Engineer: The target is a fimbrial protein from an unclassified Burkholderia, possibly just one domain of it. Where does the binder sit?

Target: MVATAGLLRWGSCASGGFGLLYDRACQDRTDHVRRGFNRQIGQTYFPDQGYAARRVFLTGGLPIKPTVPTCPVRNKVIGVPLWSVSAKSLETSGGSDLRPFSIDLDCFGGSQGASTRMFITMTDAASPGNRGGVLTLASTGSSAAAGVGVEIRRADDAIVRYGSDSSASANPNQWFVAQCGNGLVSIPSKARYLRTVGPMKGGTANATATFAMSYQ

Starting binder: GYELEIELEGPNVDYEVPQRGNASYLFIYQNDVLVARVQLAADGSYTVSEPRKDSDLKIKVTQRKLPDSQ

Co-folded model of the target and the binder:
Amino acid sequence: MVATAGLLRWGSCASGGFGLLYDRACQDRTDHVRRGFNRQIGQTYFPDQGYAARRVFLTGGLPIKPTVPTCPVRNKVIGVPLWSVSAKSLETSGGSDLRPFSIDLDCFGGSQGASTRMFITMTDAASPGNRGGVLTLASTGSSAAAGVGVEIRRADDAIVRYGSDSSASANPNQWFVAQCGNGLVSIPSKARYLRTVGPMKGGTANATATFAMSYQ
Amino acid sequence: GYELEIELEGPNVDYEVPQRGNASYLFIYQNDVLVARVQLAADGSYTVSEPRKDSDLKIKVTQRKLPDSQ
């Protein structure tokens, strides 16, 4: 009997369905912009209450050459449903079907004709020292799957290997995305369940990666 | 120089403030999705872009010239 509902499944955020990528977007701001509490420079405040006025103070930037675009991410959280799969299917095939997703960035503010070289690094959130090609499951407890991980592939089908949560140009396992001017940049990617070593156990198989951008 | 006071009203609003060139930017997120941006240039000109029309976010911008102290 396959534990069909328990091995690997697409689910809601509340029950641990998905949420492979989080929030380390737009890294071109690493050292020049701060959220501050100084009344003269700026203020940082994040309430979940939206109906009182919140105030943010934005002062003019330092004069530097504005030749390259700024590329905020469209979605700080990207859910990638991998669906439920049977343990027997993973034992037989070694992995589930690849499911596509995209990291989208809106680049703007560059001079006409100017471009920058965009690079990305992904980090295994559950195991930040992981430099391999298998994302660590975040699920724990008696309902957690075992003997399975998550594989992410690049647009060119190369397996993503994980690196540090850093925008440094020498960051391990960083890869080139595109030469970018103003406009949309899409980073097409794919993910699947992957059979790993050890005994197979059905259960919840959620995993999380973060990503960081570097411009060189 | 110049300063913008930006008042945001809406549920689950966050922002990020990177700075580049002669312009300062505010990227406004709602539910972790980019919904608007504000640009302030060193000369005091500014723009507000609202890329998401289904947002219930209200944005009010007031510009102020800063005192000549340096």

Analyst: Its first strand pairs with the target's strand around R54 to L58, while other strands cover target loops bearing T70, P72, K76 and F108. All structures here are computed, and each binding change reflects a model's judgment of the interface, not a measurement.

Engineer: What about the binder mutations V13→I, R20→E, D32→G and L40→W together?

Analyst: On the target, V13 grazes R54, R20 hydrogen-bonds to P69's backbone, D32 meets K76 and V77, and L40 lies against L58 to G60. This mutant is a far poorer predicted binder. It finds no reliable pose, so no single mutation can be blamed.

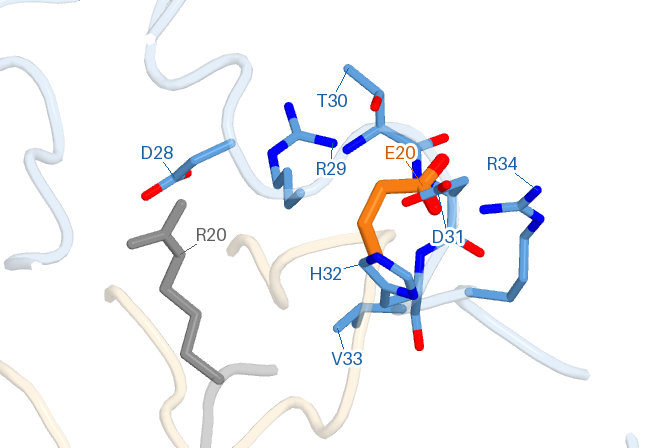
R20→E near target D28, D31 and H32, with the old side chain gray, the new orange and target residues blue. Dashes in these pictures mark polar contacts in a single prediction; the text goes by what most predictions agree on, which may be fewer bonds.

Engineer: And L8→M alone?

Analyst: L8, in the first strand, makes a backbone bond with target R54. Predicted binding is about unchanged. Methionine keeps that bond, which needs no particular side chain, and touches target V56 without evident benefit. The starting design remains the reference, our best so far.

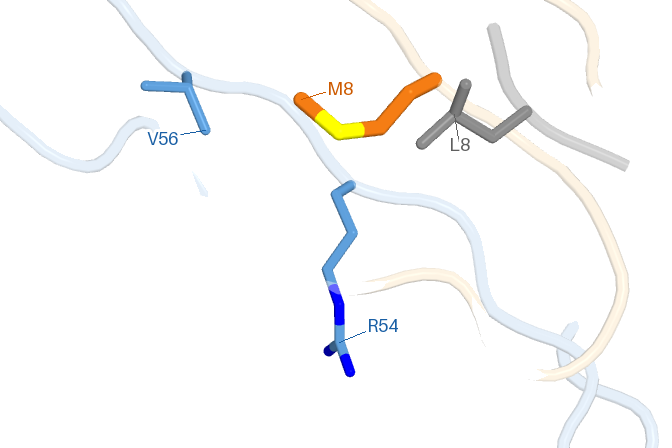
L8→M beside target R54 and V56.

Engineer: How does N22→E fare?

Analyst: This loop asparagine only brushes target L62, I64 and P66. The mutant is a better predicted binder and becomes the reference. The pose shifts, and glutamate rests against target I64 and T67, perhaps helped by its longer reach.

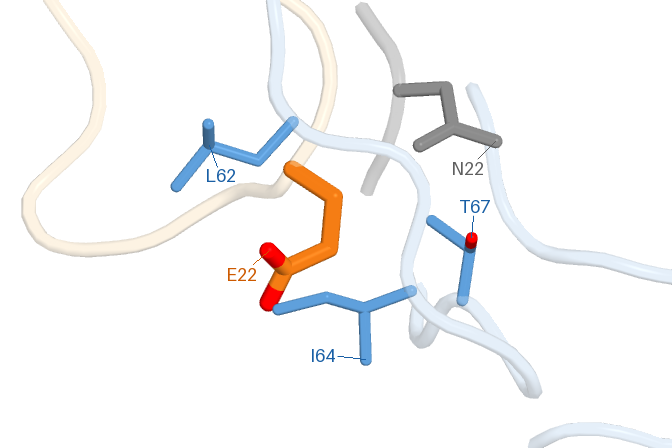
N22→E with target L62, I64 and T67.

Engineer: What does Y29→W do?

Analyst: Y29, in the third strand, bonds to target V73's backbone and touches V73 and K76. We expect a weaker binder. Tryptophan keeps the bond and the K76 contact, but the pose moves and binder E16 loses its salt bridge to K76, which may be the cost.

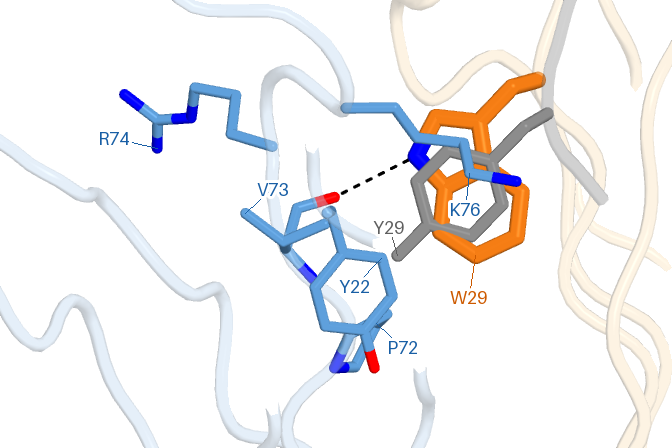
Y29→W among target P72, V73 and K76.

Engineer: Suppose Y29→W comes with P18→A and D32→Y?

Analyst: P18 touches target T70, and D32 lies against K76 and V77, with a backbone bond to K76. The mutant is expected to be a stronger binder, and all three carry forward. A18 still meets T70, W29 adds P72, and Y32 extends to target F46, P47 and Q49. Binder R20 also settles against target V68 to T70. Tyrosine's broad ring plausibly helps, but the credit is shared.

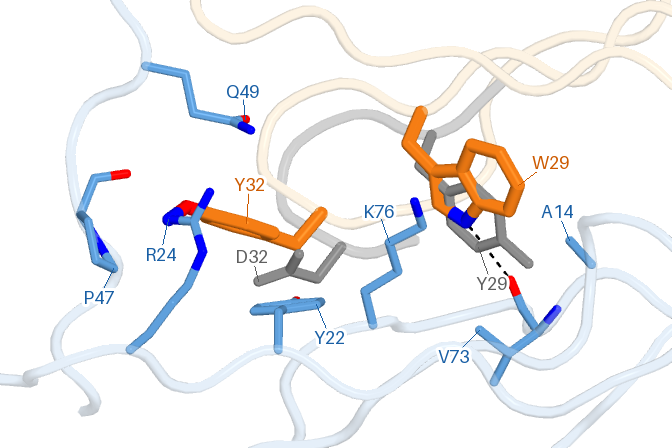
D32→Y and Y29→W near target P47, Q49, V73 and K76.

Engineer: What about L4→F, E9→M, N12→F and Y15→V?

Analyst: On the target, L4 pairs with L58, E9 hydrogen-bonds to Y51, N12 bonds to the Q49 and G50 backbone, and Y15 covers R54 and V56. The result is a much poorer predicted binder. F4 keeps only its backbone bond, and the other three lose steady contact. Hydrophobic side chains cannot replace the polar bonds, which probably contributes.

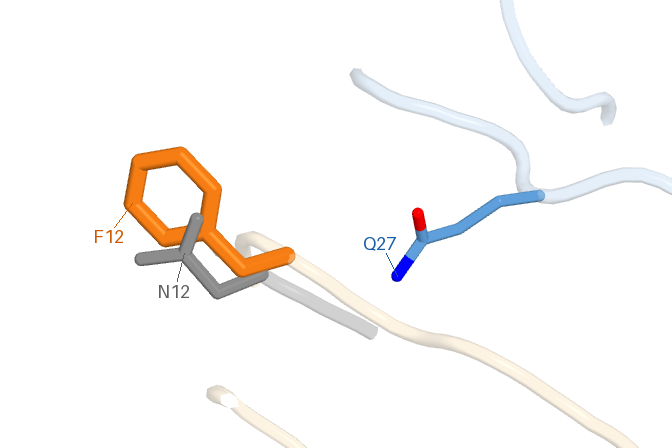
N12→F with target Q27.

Engineer: And E9→Y by itself?

Analyst: It replaces the glutamate bonded to target Y51, and expected binding stays roughly level, so the reference stands. Tyrosine lies against target T44 and A53, while binder G10 and N12 lose hydrogen bonds. Gains and losses seem to cancel.

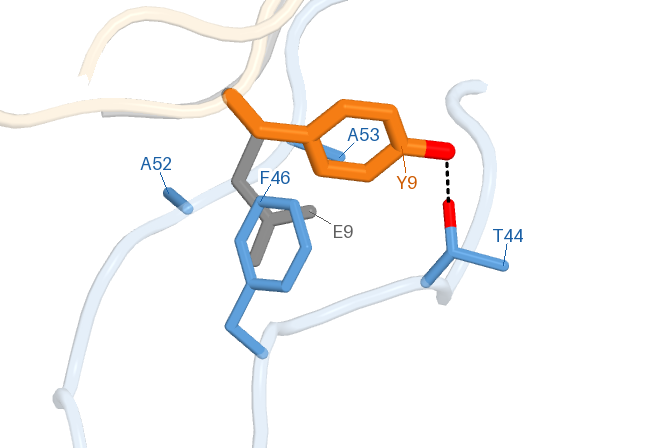
E9→Y near target T44, F46 and A53.

Engineer: How about E7→A, E16→D, L26→Q and F27→W?

Analyst: E7 skims target R54 and R55, E16 forms a salt bridge with K76, L26 touches V56, and F27 covers T70, P72 and F108. This is expected to be a far weaker binder. Q26 and W27 retain those partners, but D16, perhaps too short, loses K76, and binder R20 slips from target V68 and P69.

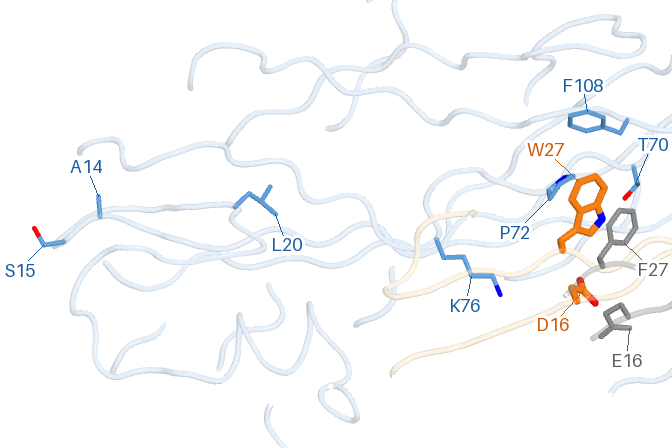
F27→W and E16→D with target T70, P72, K76 and F108.

Engineer: What happens with Y2→E, F27→S and Y32→W?

Analyst: Y2 grazes target L58 to G60, F27 sits on its T70, P72 and F108 patch, and Y32 spans F46 to V77. The mutant is a much poorer predicted binder. E2 gains a backbone bond to target G60, but S27 touches only P72, and W32 loses P47 and Q49. Reduced ring contact is a likely factor.

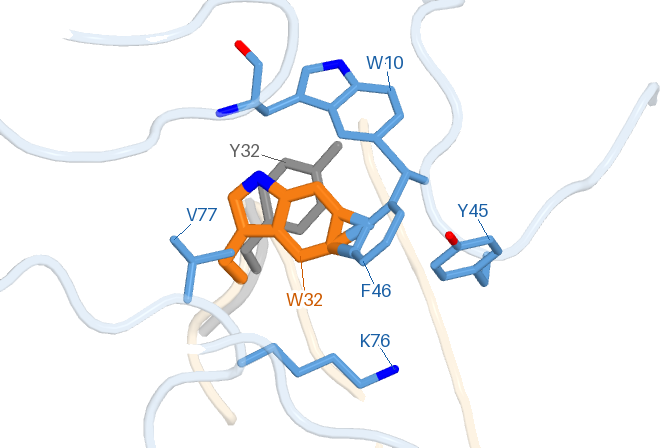
Y32→W beside target F46, K76 and V77.

Engineer: And E5→T, E9→L, R20→K and L26→Y?

Analyst: On the target, E5 pairs its charge with R55, E9 bonds to Y51, R20 holds the V68 to T70 stretch, and L26 meets V56. We expect a far weaker binder. No dependable pose emerges, leaving the cause unresolved.

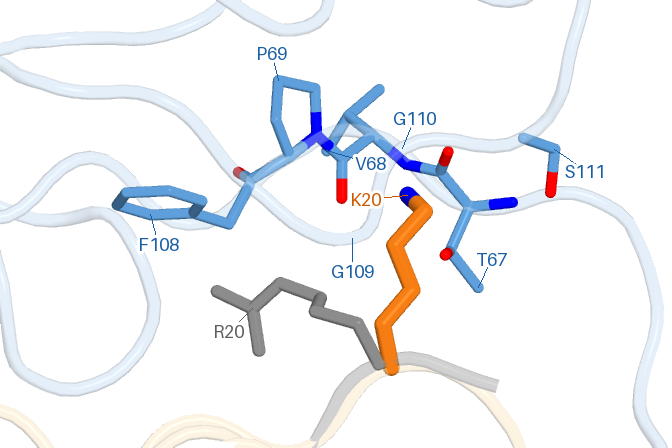
R20→K near target V68, P69 and G109.

Engineer: What does Y25→Q do alone?

Analyst: Y25, in the third strand, rests on target F108 and G109 and bonds to G109's backbone. The mutant is a far poorer predicted binder. Glutamine bonds to target T70 instead, and binder R20 loses V68, P69 and G109. The ring probably both covers F108 and braces the arginine.

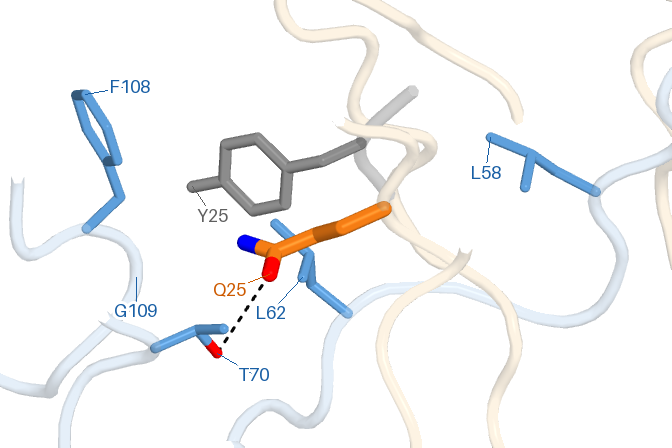
Y25→Q among target T70, F108 and G109.

Engineer: What about E22→D, S24→A and F27→Y?

Analyst: E22 meets target G61 and P63, S24 touches L58 and bonds to T59's backbone, and F27 covers T70, P72 and F108. A much weaker binder is expected. Y27 keeps those contacts, but D22 loses its G61 backbone bond and A24 has no hydroxyl for T59. Binder R20 also loses contacts, so several causes are possible.

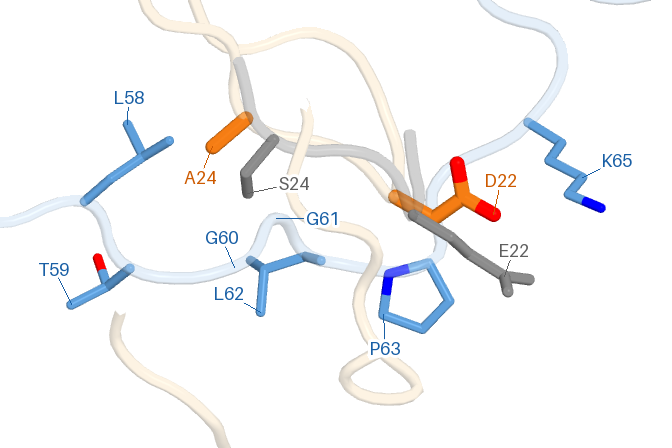
E22→D and S24→A along target L58 to P63.

Engineer: And N12→D, E16→R, S24→Q and L40→D?

Analyst: N12 bonds to target Q49 and G50, E16 pairs with K76, and S24 and L40 both meet L58 and T59. This is a far poorer predicted binder, without a trustworthy pose. Arginine near a lysine and aspartate against a leucine are both plausible liabilities.

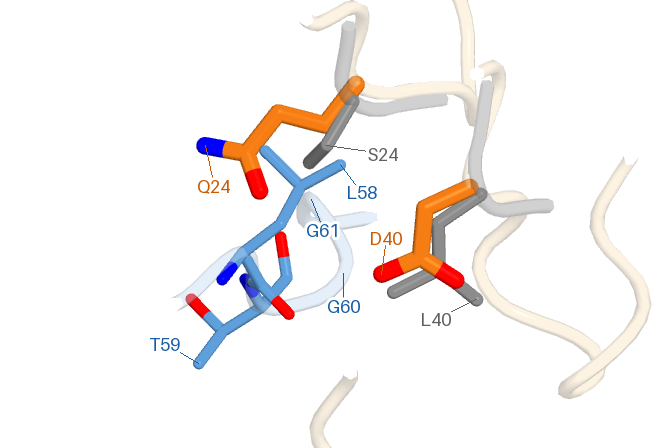
S24→Q and L40→D near target L58, T59 and G60.

Engineer: How do D14→E, Y25→L and Y32→V fare?

Analyst: D14 forms a salt bridge with target K76, Y25 covers F108 and G109, and Y32 reaches F46, P47 and Q49. The mutant is expected to be a much weaker binder. E14 keeps the bridge, but L25 moves to T70 and V32 retains only K76 and V77. Hydrophobicity alone apparently cannot replace these tyrosines.

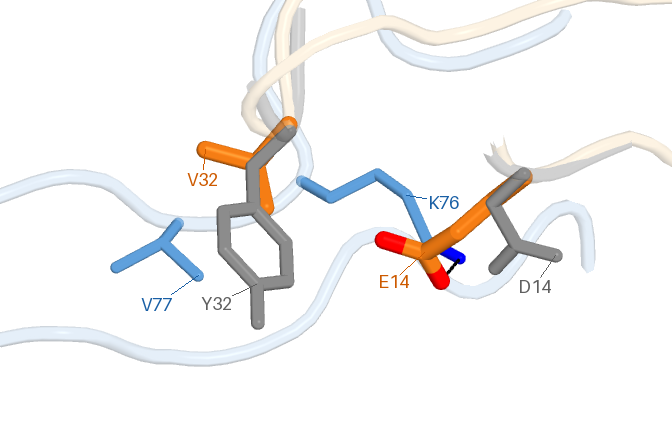
Y32→V and D14→E with target K76 and V77.

Engineer: What of I6→S, E7→A, L8→F and A18→R?

Analyst: I6 and L8 pair with target V56 and R54, I6 also touches L58, E7 skims R54 and R55, and A18 meets T70. It is a far poorer predicted binder. F8 adds packing and R18 bonds to T70, but S6 loses L58, and binder G10 and N12 lose bonds as the pose shifts. The new contacts seemingly cannot compensate.

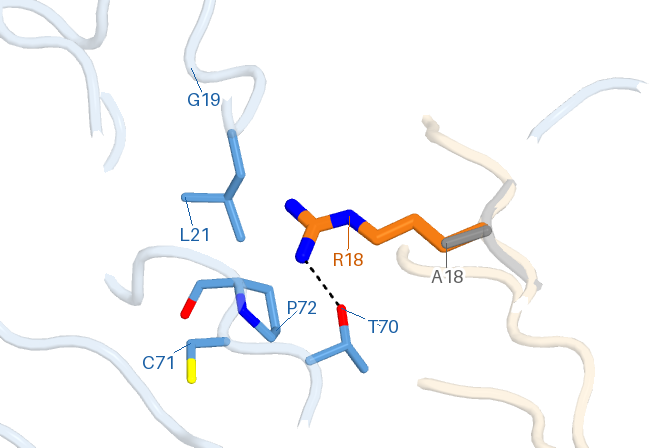
A18→R beside target T70 and P72.

Engineer: Suppose E9→Y comes with G21→A, V38→I and A41→N?

Analyst: E9 bonds to target Y51, G21 makes a backbone bond with L62, V38 grazes L58, and A41 has no steady partner. This mutant is a better predicted binder and becomes the reference. Y9 lies against target F46 and A53, A21 bonds to P66 and touches T67, and binder R20 reaches P66 too. I38 and N41 hardly engage. Since E9→Y alone is neutral, the rearranged loop at A21 may matter, though nothing isolates it.

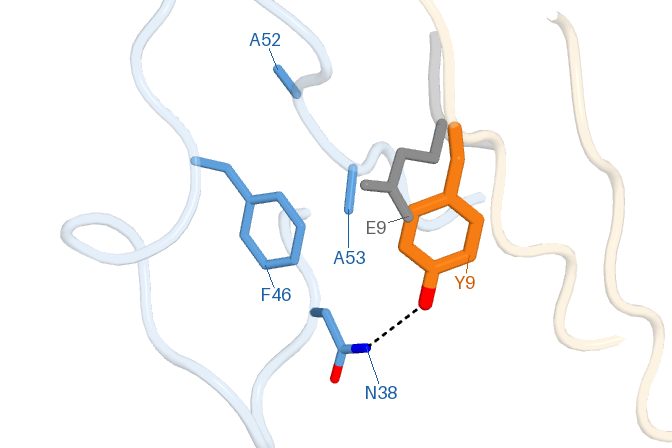
E9→Y near target F46, A52 and A53.

Engineer: And R20→K on its own?

Analyst: R20, in the second strand, now forms a salt bridge with target D28, bonds to V68's backbone and touches P66, P69, T70 and G109. We expect a far weaker binder. Lysine keeps most of this but loses D28 and P66, and binder A21 loses its P66 bond. Arginine's longer, forked side chain probably links partners that lysine cannot.

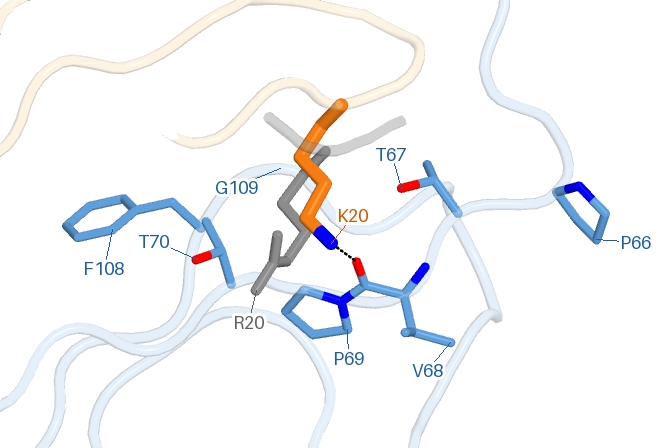
R20→K among target P66, V68, P69 and G109.

Engineer: Which design comes out best?

Analyst: The one carrying E9→Y, P18→A, G21→A, N22→E, Y29→W, D32→Y, V38→I and A41→N. It is a far better predicted binder than the start, with a confidently modelled interface.

Final binder: GYELEIELYGPNVDYEVAQRAEASYLFIWQNYVLVARIQLNADGSYTVSEPRKDSDLKIKVTQRKLPDSQ

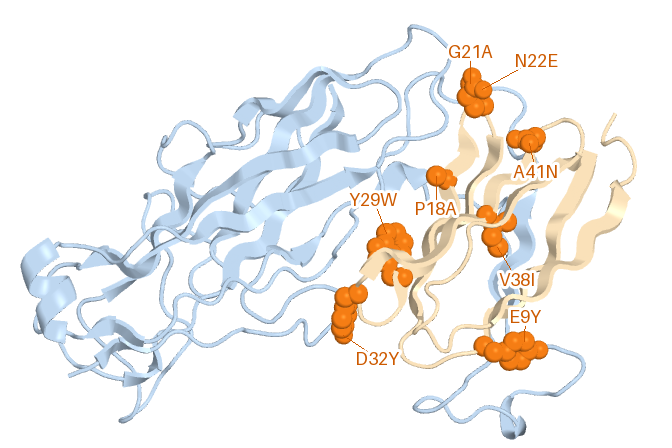
The final complex, with the target pale blue, the binder pale orange and side chains changed from the start as orange spheres.

Engineer: So what does this target want?

Analyst: The predictions favor backbone pairing from binder L4, I6 and L8 to target L58, V56 and R54, with nonpolar side chains covering V56 and L58. The clearest side-chain preferences are arginine at binder position 20, linking target D28 to the loop around P69, and tyrosine at 25, over target F108. Glutamate also beats asparagine at binder position 22.

On evidence from combined mutations, they favor rings at binder positions 27 and 32, a small hydrogen-bond donor at 24, and acidic residues facing target R55 and K76. W29 is favored only in company. They disfavor lysine at 20, smaller replacements for the interface rings, and added contacts that come at the expense of existing ones.